The target is a DUF4365 domain-containing protein from Betaproteobacteria.

Target sequence: MSALSKSQSHGRIGEAAVYAKCWMHGIPAYSTGGLRANFAGSDIIVETVELRTKLWVQVKTGAPILKGYVYLTQCAGDNDLAIDKFTADFIVFVNIDVRIAKTHTHDGSLDFRNLSFYVVPGIAANRIYRTALEGWAAKPKRDGGRRKLSNMAVHVASERMEEYRDAWALLKSVSGAGR

Starting minibinder sequence: EDFNEDAFEVLRDFYRFAKRNGVKEALNSPEWQRRLRRFARRHGLTKEQLADAVLGILVFVEFYGDGDDDDFDDDFVEFFLDLFIEKYMDDDDD

This is the structural model for those sequences.
């Protein structure tokens, strides 16, 4: 078993967990990977409570490298400073808490208590991501050179994300930002 | 002597060991357990702080480390160290 297989499994776990959470809250959800190839950039389609509007939802899954931080996504490079990173109506950031002991399941598998969910409107997600990335890019390297941004696992302090923690209700409302 | 420089070297070497040998062997390496405990003692790190540093590097290996790009690895270790310092050594960024 390679680390790449575990990484792919964690992404699928995050998507499956968001699907389950949506249905648990009465929010119909559909996988874009099983529907159409032209649903680029979106992992899940969610119908609003009104059932007249579809929302495009991306899911980003990872583990925070330090307690008190929320992992967002990996930076693709300098272009992420210039354009919006996320194109979906909402992004759900799924954080796997590897610091929680495996005592929550008998077989040591992950369960929902190992996962934290942050439901974020796309406009807010792009603002939070860009602010974090700009802050990192502005810090000098140890040798005074410019920082490389490619593949950086962008994190923000958990306080910045608290209002979005388990904010599934945002997917039920009709809003201009969510549409 | 200087925390930033020493921590960078220790954590970079630990990352490289864990990447080459796997997370399980890195956690169970008696040599690395001794080296990491000495590192913590040199700088007055608590057991919790050392655990955070160790776990952060292992998360890097497990979730974000790939390829054979030493420059990326060094940049990521520097990134992690910046977060660690911000959390435990610099309250002004709140």
């Amino acid at each position: 078993m390679s680390a790449l297989s575990k990484s792919q499994s964690h992404g699928r776990i995050g998507e499956a967990a968001v699907y389950a959470k949506c249905w648990m809250h009465g929010i119909p959800a559909y996988s874009t990977g099983g529907l159409r190839a032209n649903f680029a950039g979106s992992d899940i389609i969610v119908e609003t409570v009104e059932l007249r509007t579809k929302l495009w939802v991306q899911v980003k899954t990872g583990a925070p490298i330090l307690k008190g931080y929320v992992y967002l996504t990996q930076c693709a490079g300098d272009n992420d400073l210039a354009i919006d990173k996320f194109t979906a109506d909402f992004i759900v950031f799924v954080n796997i808490d590897v610091r929680i002991a495996k005592t929550h399941t008998h077989d040591g598998s992950l369960d929902f208590r190992n996962l934290s969910f942050y439901v974020v409107p796309g406009i807010a997600a792009n603002r939070i991501y860009r602010t974090a990335l700009e802050g990192w890019a502005a810090k000098p390297k140890r040798d005074g050179g410019r920082r490389k941004l490619s593949n950086m696992a962008v994190h923000v302090a958990s306080e910045r994300m608290e209002e979005y923690r388990d904010a599934w209700a945002l997917l039920k409302s009709v809003s201009g930002a969510g549409r | 002597e200087d925390f930033n420089e020493d921590a960078f070297e220790v954590l970079r070497d630990f990352y490289r060991f864990a990447k080459r040998n796997g997370v399980k062997e890195a956690l169970n390496s008696p040599e690395w357990q001794r080296r990491l405990r000495r590192f913590a003692r040199r700088h007055g790190l608590t057991k919790e702080q050392l655990a955070d540093a160790v776990l952060g590097i292992l998360v890097f290996v497990e979730f974000y480390g790939d390829g054979d790009d030493d420059d990326f690895d060094d940049d990521f270790v520097e990134f992690f160290l910046d977060l660690f310092i911000e959390k435990y050594m610099d309250d002004d960024d709140d």

Every structure and outcome described here is a prediction, and none rests on a binding measurement.

Round 1 makes L55I in helix 4 of the binder, and the ranking stays about the same. Leu55 lies against the target's Val98 and Arg99, whereas isoleucine keeps only Arg99. The contact with Val98 therefore seems to matter little at this position. The starting design remains the template, the best design so far and the one on which the next mutation is made.

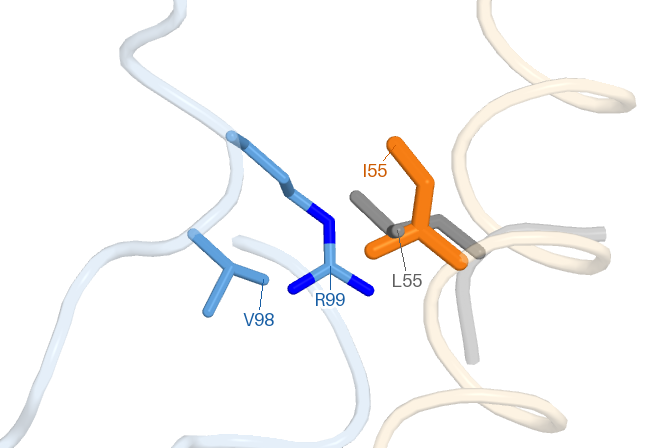
L55I beside target Val98 and Arg99, with the old side chain in gray, the new one in orange and the target's residues in blue. Here and below, any dashes link polar atoms that lie close in one sampled model; the discussion ignores those that don't recur across predictions.

Round 2 tries G56L, one residue along helix 4, and it ranks far lower. Gly56 only grazes the target's Ile65 and Arg99, and with leucine there the binder cannot be placed on the target with confidence. Glycine may leave room that a close approach of the helix requires, though there is no reliable structure to confirm a clash. Gly56 stays.

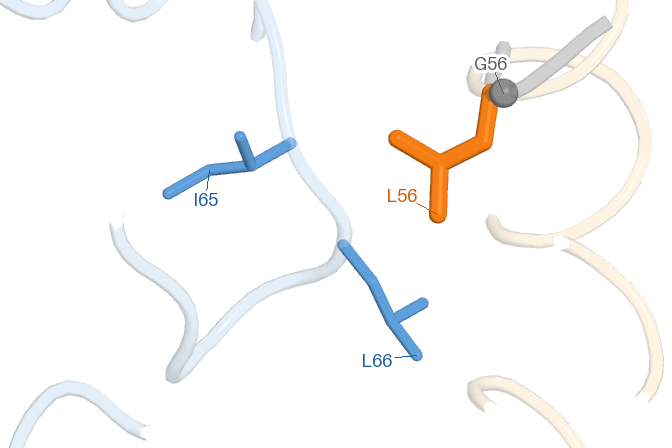
G56L with target Ile65 and Leu66.

In round 3, K87R in helix 5 has an essentially neutral predicted effect. Both side chains are long and positively charged, and both residues hydrogen-bond to the backbone of target Lys67. Packing shifts from the target's Leu66 to its Tyr69. Elsewhere, binder Asp52 gains contacts while binder Phe76 loses some, so the changes may offset each other. The template is unchanged.

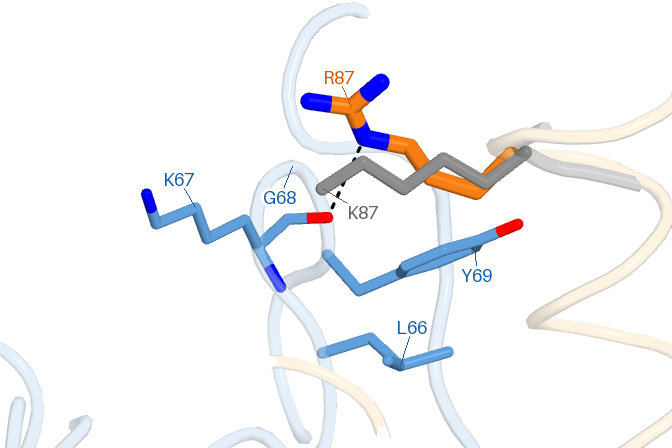
K87R next to target Leu66, Lys67, Gly68 and Tyr69.

Round 4 brings L83W to helix 5, and the calculation strongly disfavors it. Leu83 fits against the target's Ile65 and Tyr69. Tryptophan keeps Tyr69 and reaches target Leu66 and His155, but gives up Ile65. Binder Phe76 also leaves target Ile65 and Ala153, and binder Asp52 leaves Leu66. The bulky indole ring probably does not fit the space that leucine fills, and the mutation is dropped.

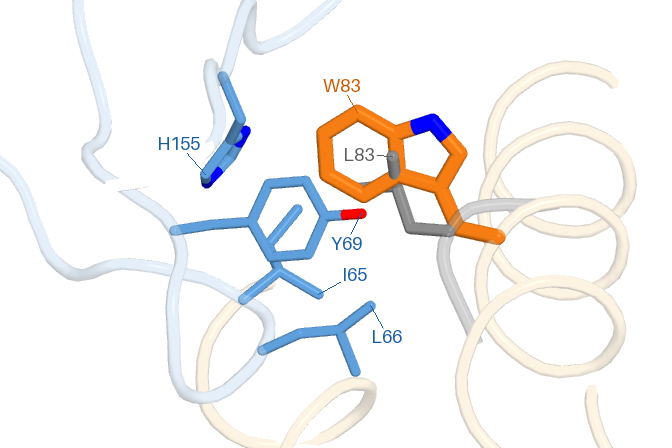
L83W among target Ile65, Leu66, Tyr69 and His155.

V59G, the helix 4 mutation of round 5, ranks lower. Valine covers Ala63 and Ile65 in a target loop, while glycine loses both and only brushes target Ile100. The binder's nearby Phe63 and Tyr64 shed some packing too. Lost hydrophobic contact is a likely cause, and glycine's flexibility may also weaken the helix. Val59 is retained.

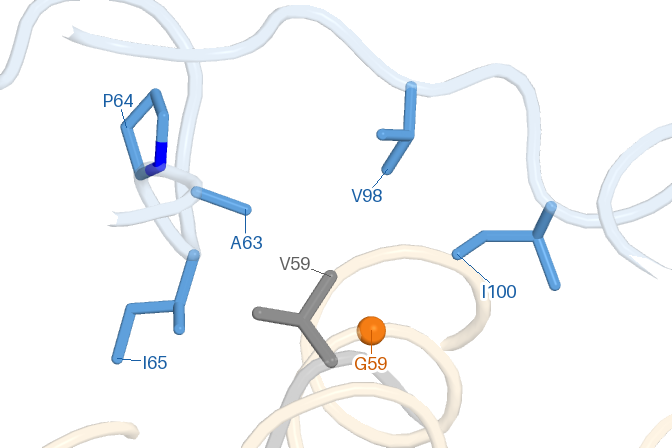
V59G with target Ala63, Pro64, Ile65, Val98 and Ile100.

Round 6 pairs E5F in helix 1 with K87H in helix 5, and the design ranks about level with the template. Phenylalanine forfeits the salt bridge from binder Glu5 to target Arg142. Histidine rests against target Leu66 and Tyr69 without lysine's hydrogen bond to the Lys67 backbone, while binder Asp52 gains a salt bridge to that target lysine. The lost polar contacts may be dispensable or compensated. Neither mutation is kept.

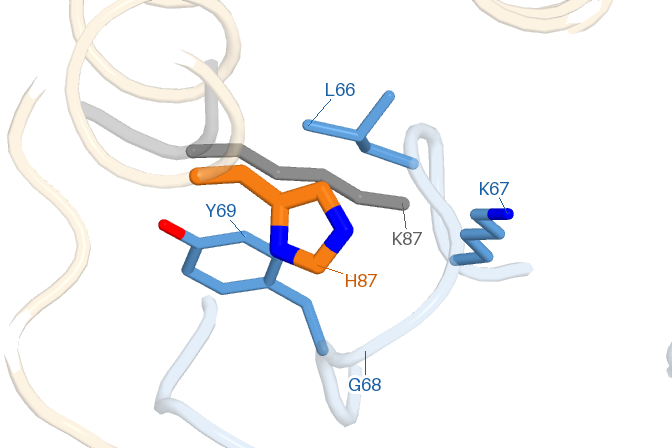
K87H beside target Leu66, Lys67, Gly68 and Tyr69.

Round 7 introduces F79Y in helix 5, and the predicted effect is positive. Tyrosine preserves phenylalanine's packing against the target's Ile65, Trp136 and Met152 and adds a hydrogen bond to the backbone of target His155. The likely benefit is that the ring keeps its hydrophobic seat while the hydroxyl finds a polar partner in a strand. Binder Asp52 also engages target Lys67, and binder Asp82 meets target Lys139. This design becomes the template.

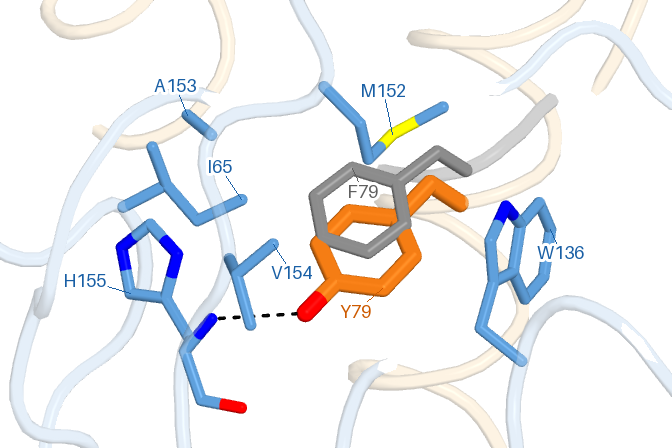
F79Y with target Ile65, Trp136 and the strand from Met152 to His155.

In round 8, L81F in helix 5 is disfavored by the calculation. Leu81 makes only glancing contact with target Arg142, and phenylalanine finds no lasting partner. Elsewhere, binder Asn4 loses a hydrogen bond to Arg142 and binder Glu78 loses its salt bridge to target Arg147, although binder Tyr79 gains a bond to the backbone of target Ala153. The cost appears indirect, perhaps because the larger ring disturbs its neighbors within the binder. Leu81 stays.

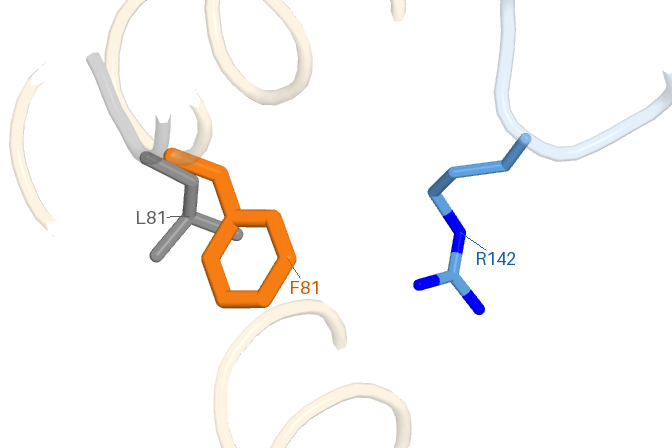
L81F and target Arg142.

Round 9 combines F63W in helix 4 with E86G in helix 5, leaving the ranking essentially unchanged. Tryptophan meets the same target residues as phenylalanine: His10, Gly62, Ala63, Ile96 and Val98. That patch seems able to accept a larger aromatic ring, with no evident reward. In this template binder Glu86 only skims target Tyr69 and Lys139, so glycine has little contact to lose. The pair is not carried forward.

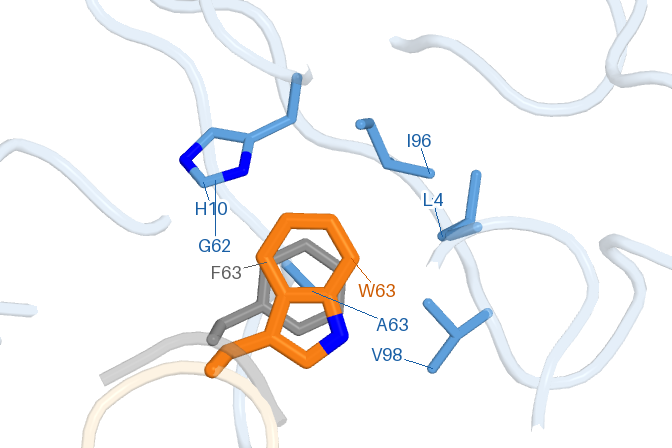
F63W among target Leu4, His10, Gly62, Ala63, Ile96 and Val98.

Round 10 makes L55F in helix 4 and Y79F in helix 5, and the predicted effect is negative. Phe55 has only faint contact with target Arg99, against which leucine sits firmly. Phe79 retains its hydrophobic neighbors but cannot hydrogen-bond to the backbone of target His155. Since this reverses round 7, the missing hydroxyl probably contributes, although the share due to L55F cannot be separated. The template keeps Leu55 and Tyr79.

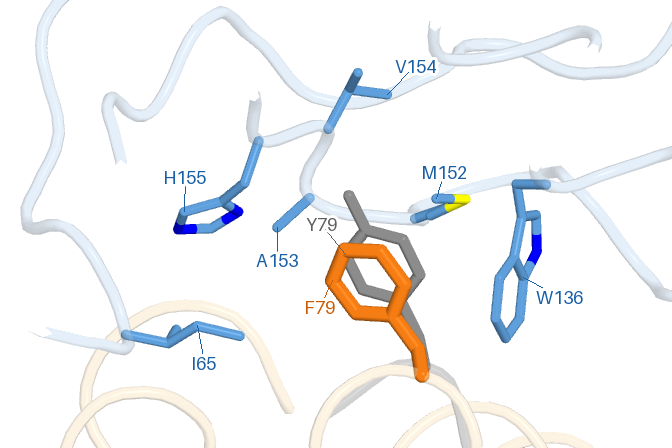
Y79F with target Ile65, Trp136 and residues Met152 to His155.

With L83Y and E86P, both in helix 5, round 11 ranks lower. Tyr83 keeps leucine's contacts with target Ile65, Tyr69 and His155, but exchanges a hydrogen bond to Tyr69 for one to the His155 backbone. Pro86 loses even the light contact of glutamate. In binder helix 4, Val59 and Tyr64 come away from target Ile65, and Phe63 from target Val98. Extra bulk at position 83 would fit round 4, but proline also tends to disrupt helices, so either could be responsible. Both are discarded.

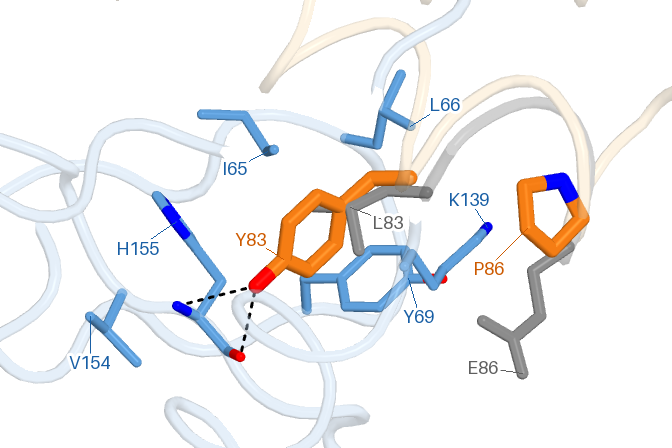
L83Y and E86P with target Ile65, Leu66, Tyr69, Lys139, Val154 and His155.

Round 12 tests F80A in helix 5, which the calculation disfavors. Phe80 spans the target's Ile65 and Leu66, while alanine scarcely reaches Ile65. The hydrogen bond from the binder's Leu83 backbone to target Tyr69 is among the other losses. As with V59G, the likely cost lies in uncovering the hydrophobic side chains of this target loop. Phe80 remains.

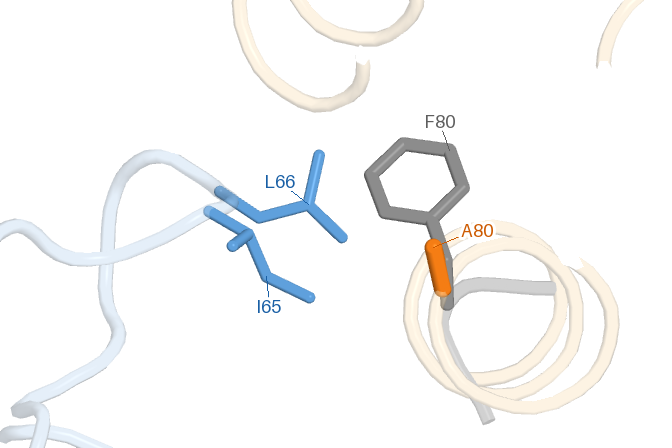
F80A beside target Ile65 and Leu66.

Round 13 joins N4I in helix 1 to D52L in helix 4, and the ranking hardly moves. Isoleucine loses asparagine's hydrogen bonds to target Arg142. Leucine sits only loosely near target Leu66 and Lys67, without aspartate's bond to the Lys67 backbone. New salt bridges from binder Asp69 to target Lys148 and from binder Asp75 to target Arg147 may compensate. Neither original residue looks indispensable, but the template stays as it is.

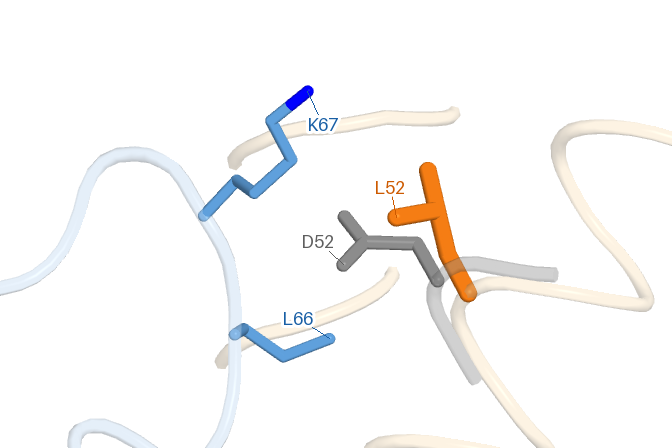
D52L with target Leu66 and Lys67.

In round 14, the predicted effect of F76E and K87W, both in helix 5, is about neutral. Phe76 here lies against target Asn151 and Met152, and glutamate keeps only a slight touch on Asn151. Tryptophan replaces lysine's hydrogen bond with packing along target Lys67, Gly68 and Tyr69. The mutations may cancel out, or both positions may be tolerant, as earlier rounds suggest for position 87. Neither is adopted.

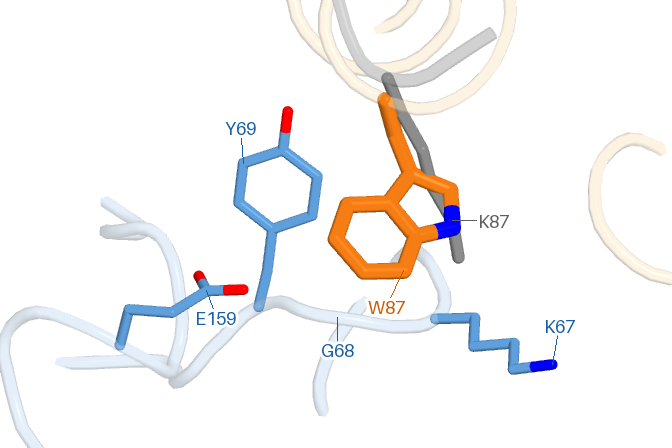
K87W with target Lys67, Gly68, Tyr69 and Glu159.

Round 15 places D68N in the binder loop between helices 4 and 5, and it ranks higher. Aspartate has no persistent contact with the target, whereas asparagine hydrogen-bonds to target Asn151. The amide is nearly the same size as the carboxylate but is uncharged and can donate a hydrogen bond, which plausibly accounts for the gain. Asn68 joins Tyr79 in the template.

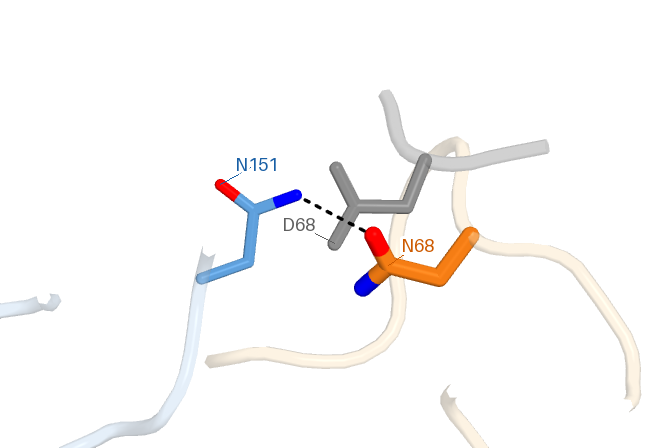
D68N and target Asn151.

Round 16 tries F60V in helix 4, and the calculation shows no clear preference. Phenylalanine contacts target Ala153, while valine contacts target Ile65, and binder Phe76 picks up target Met152. This looks like an even trade of hydrophobic contacts and suggests that position 60 does not require a large ring. The template is unchanged.

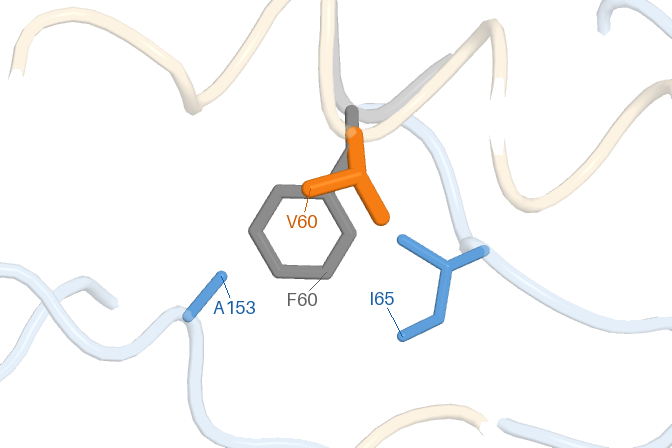
F60V with target Ile65 and Ala153.

Round 17 couples F60H in helix 4 with D71E in helix 5, and the pair is favored by the calculation. Histidine moves the contact at position 60 from target Ala153 to Ile65. Asp71 has no stable partner, but glutamate, longer by a methylene group, forms salt bridges with the target's Lys141 and Lys148. Because valine makes the same switch at position 60 without benefit, the salt bridges are the more plausible explanation, but neither mutation is tested alone and the credit remains open. Both are kept.

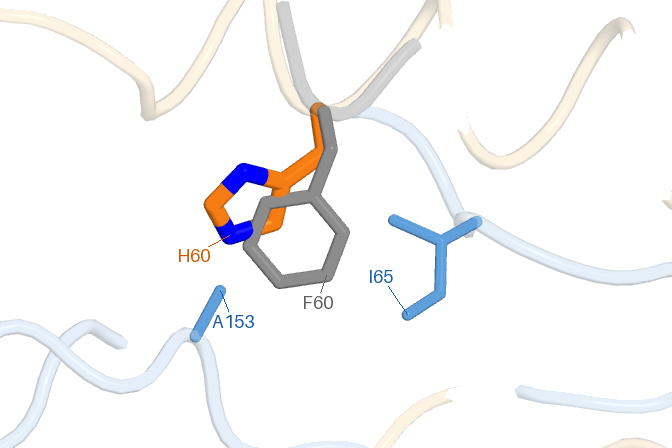
F60H with target Ile65 and Ala153.

The best design overall is that of round 17, carrying F60H, D68N, D71E and F79Y. It ranks far higher than the starting design, and its interface is predicted with confidence.

Final sequence: EDFNEDAFEVLRDFYRFAKRNGVKEALNSPEWQRRLRRFARRHGLTKEQLADAVLGILVHVEFYGDGNDDEFDDDFVEYFLDLFIEKYMDDDDD

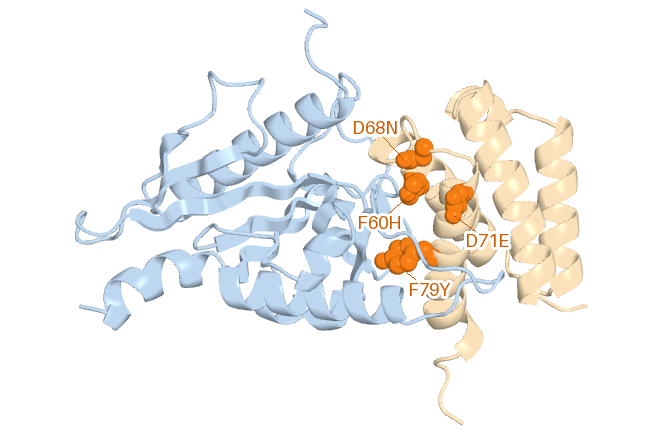
The whole final complex, with the target in pale blue, the binder in pale orange and the side chains that differ from the start as orange spheres.

The predictions favor a binder that covers the target's Ala63, Ile65 and Leu66 with closely fitted hydrophobic side chains. Binder Val59, Phe80 and Leu83 carry much of this packing, along with Tyr64, which is never varied. Binder position 63 lays an aromatic ring over target His10, Ile96 and Val98, and either phenylalanine or tryptophan appears to serve. At position 79, tyrosine is preferred to phenylalanine, apparently because it combines packing with a hydrogen bond to the backbone of target His155.

Around this core, the favored design sets the acidic Glu71, Asp75, Glu78 and Asp82 of helix 5 against the target's basic Lys139, Lys141, Arg142, Arg147 and Lys148. Asparagine is preferred to aspartate at binder position 68, although its bond to target Asn151 is not among the contacts of the final model. Binder positions 4, 5, 52, 60, 76 and 87 appear more permissive, with much of that evidence coming from paired mutations.

The calculation argues against trimming the binder's Val59 to glycine or Phe80 to alanine, and against phenylalanine at position 81 or tyrosine at 83 combined with proline at 86. The largest predicted penalties come from adding bulk next to target Ile65, so binder position 56 is best left as glycine and position 83 as leucine.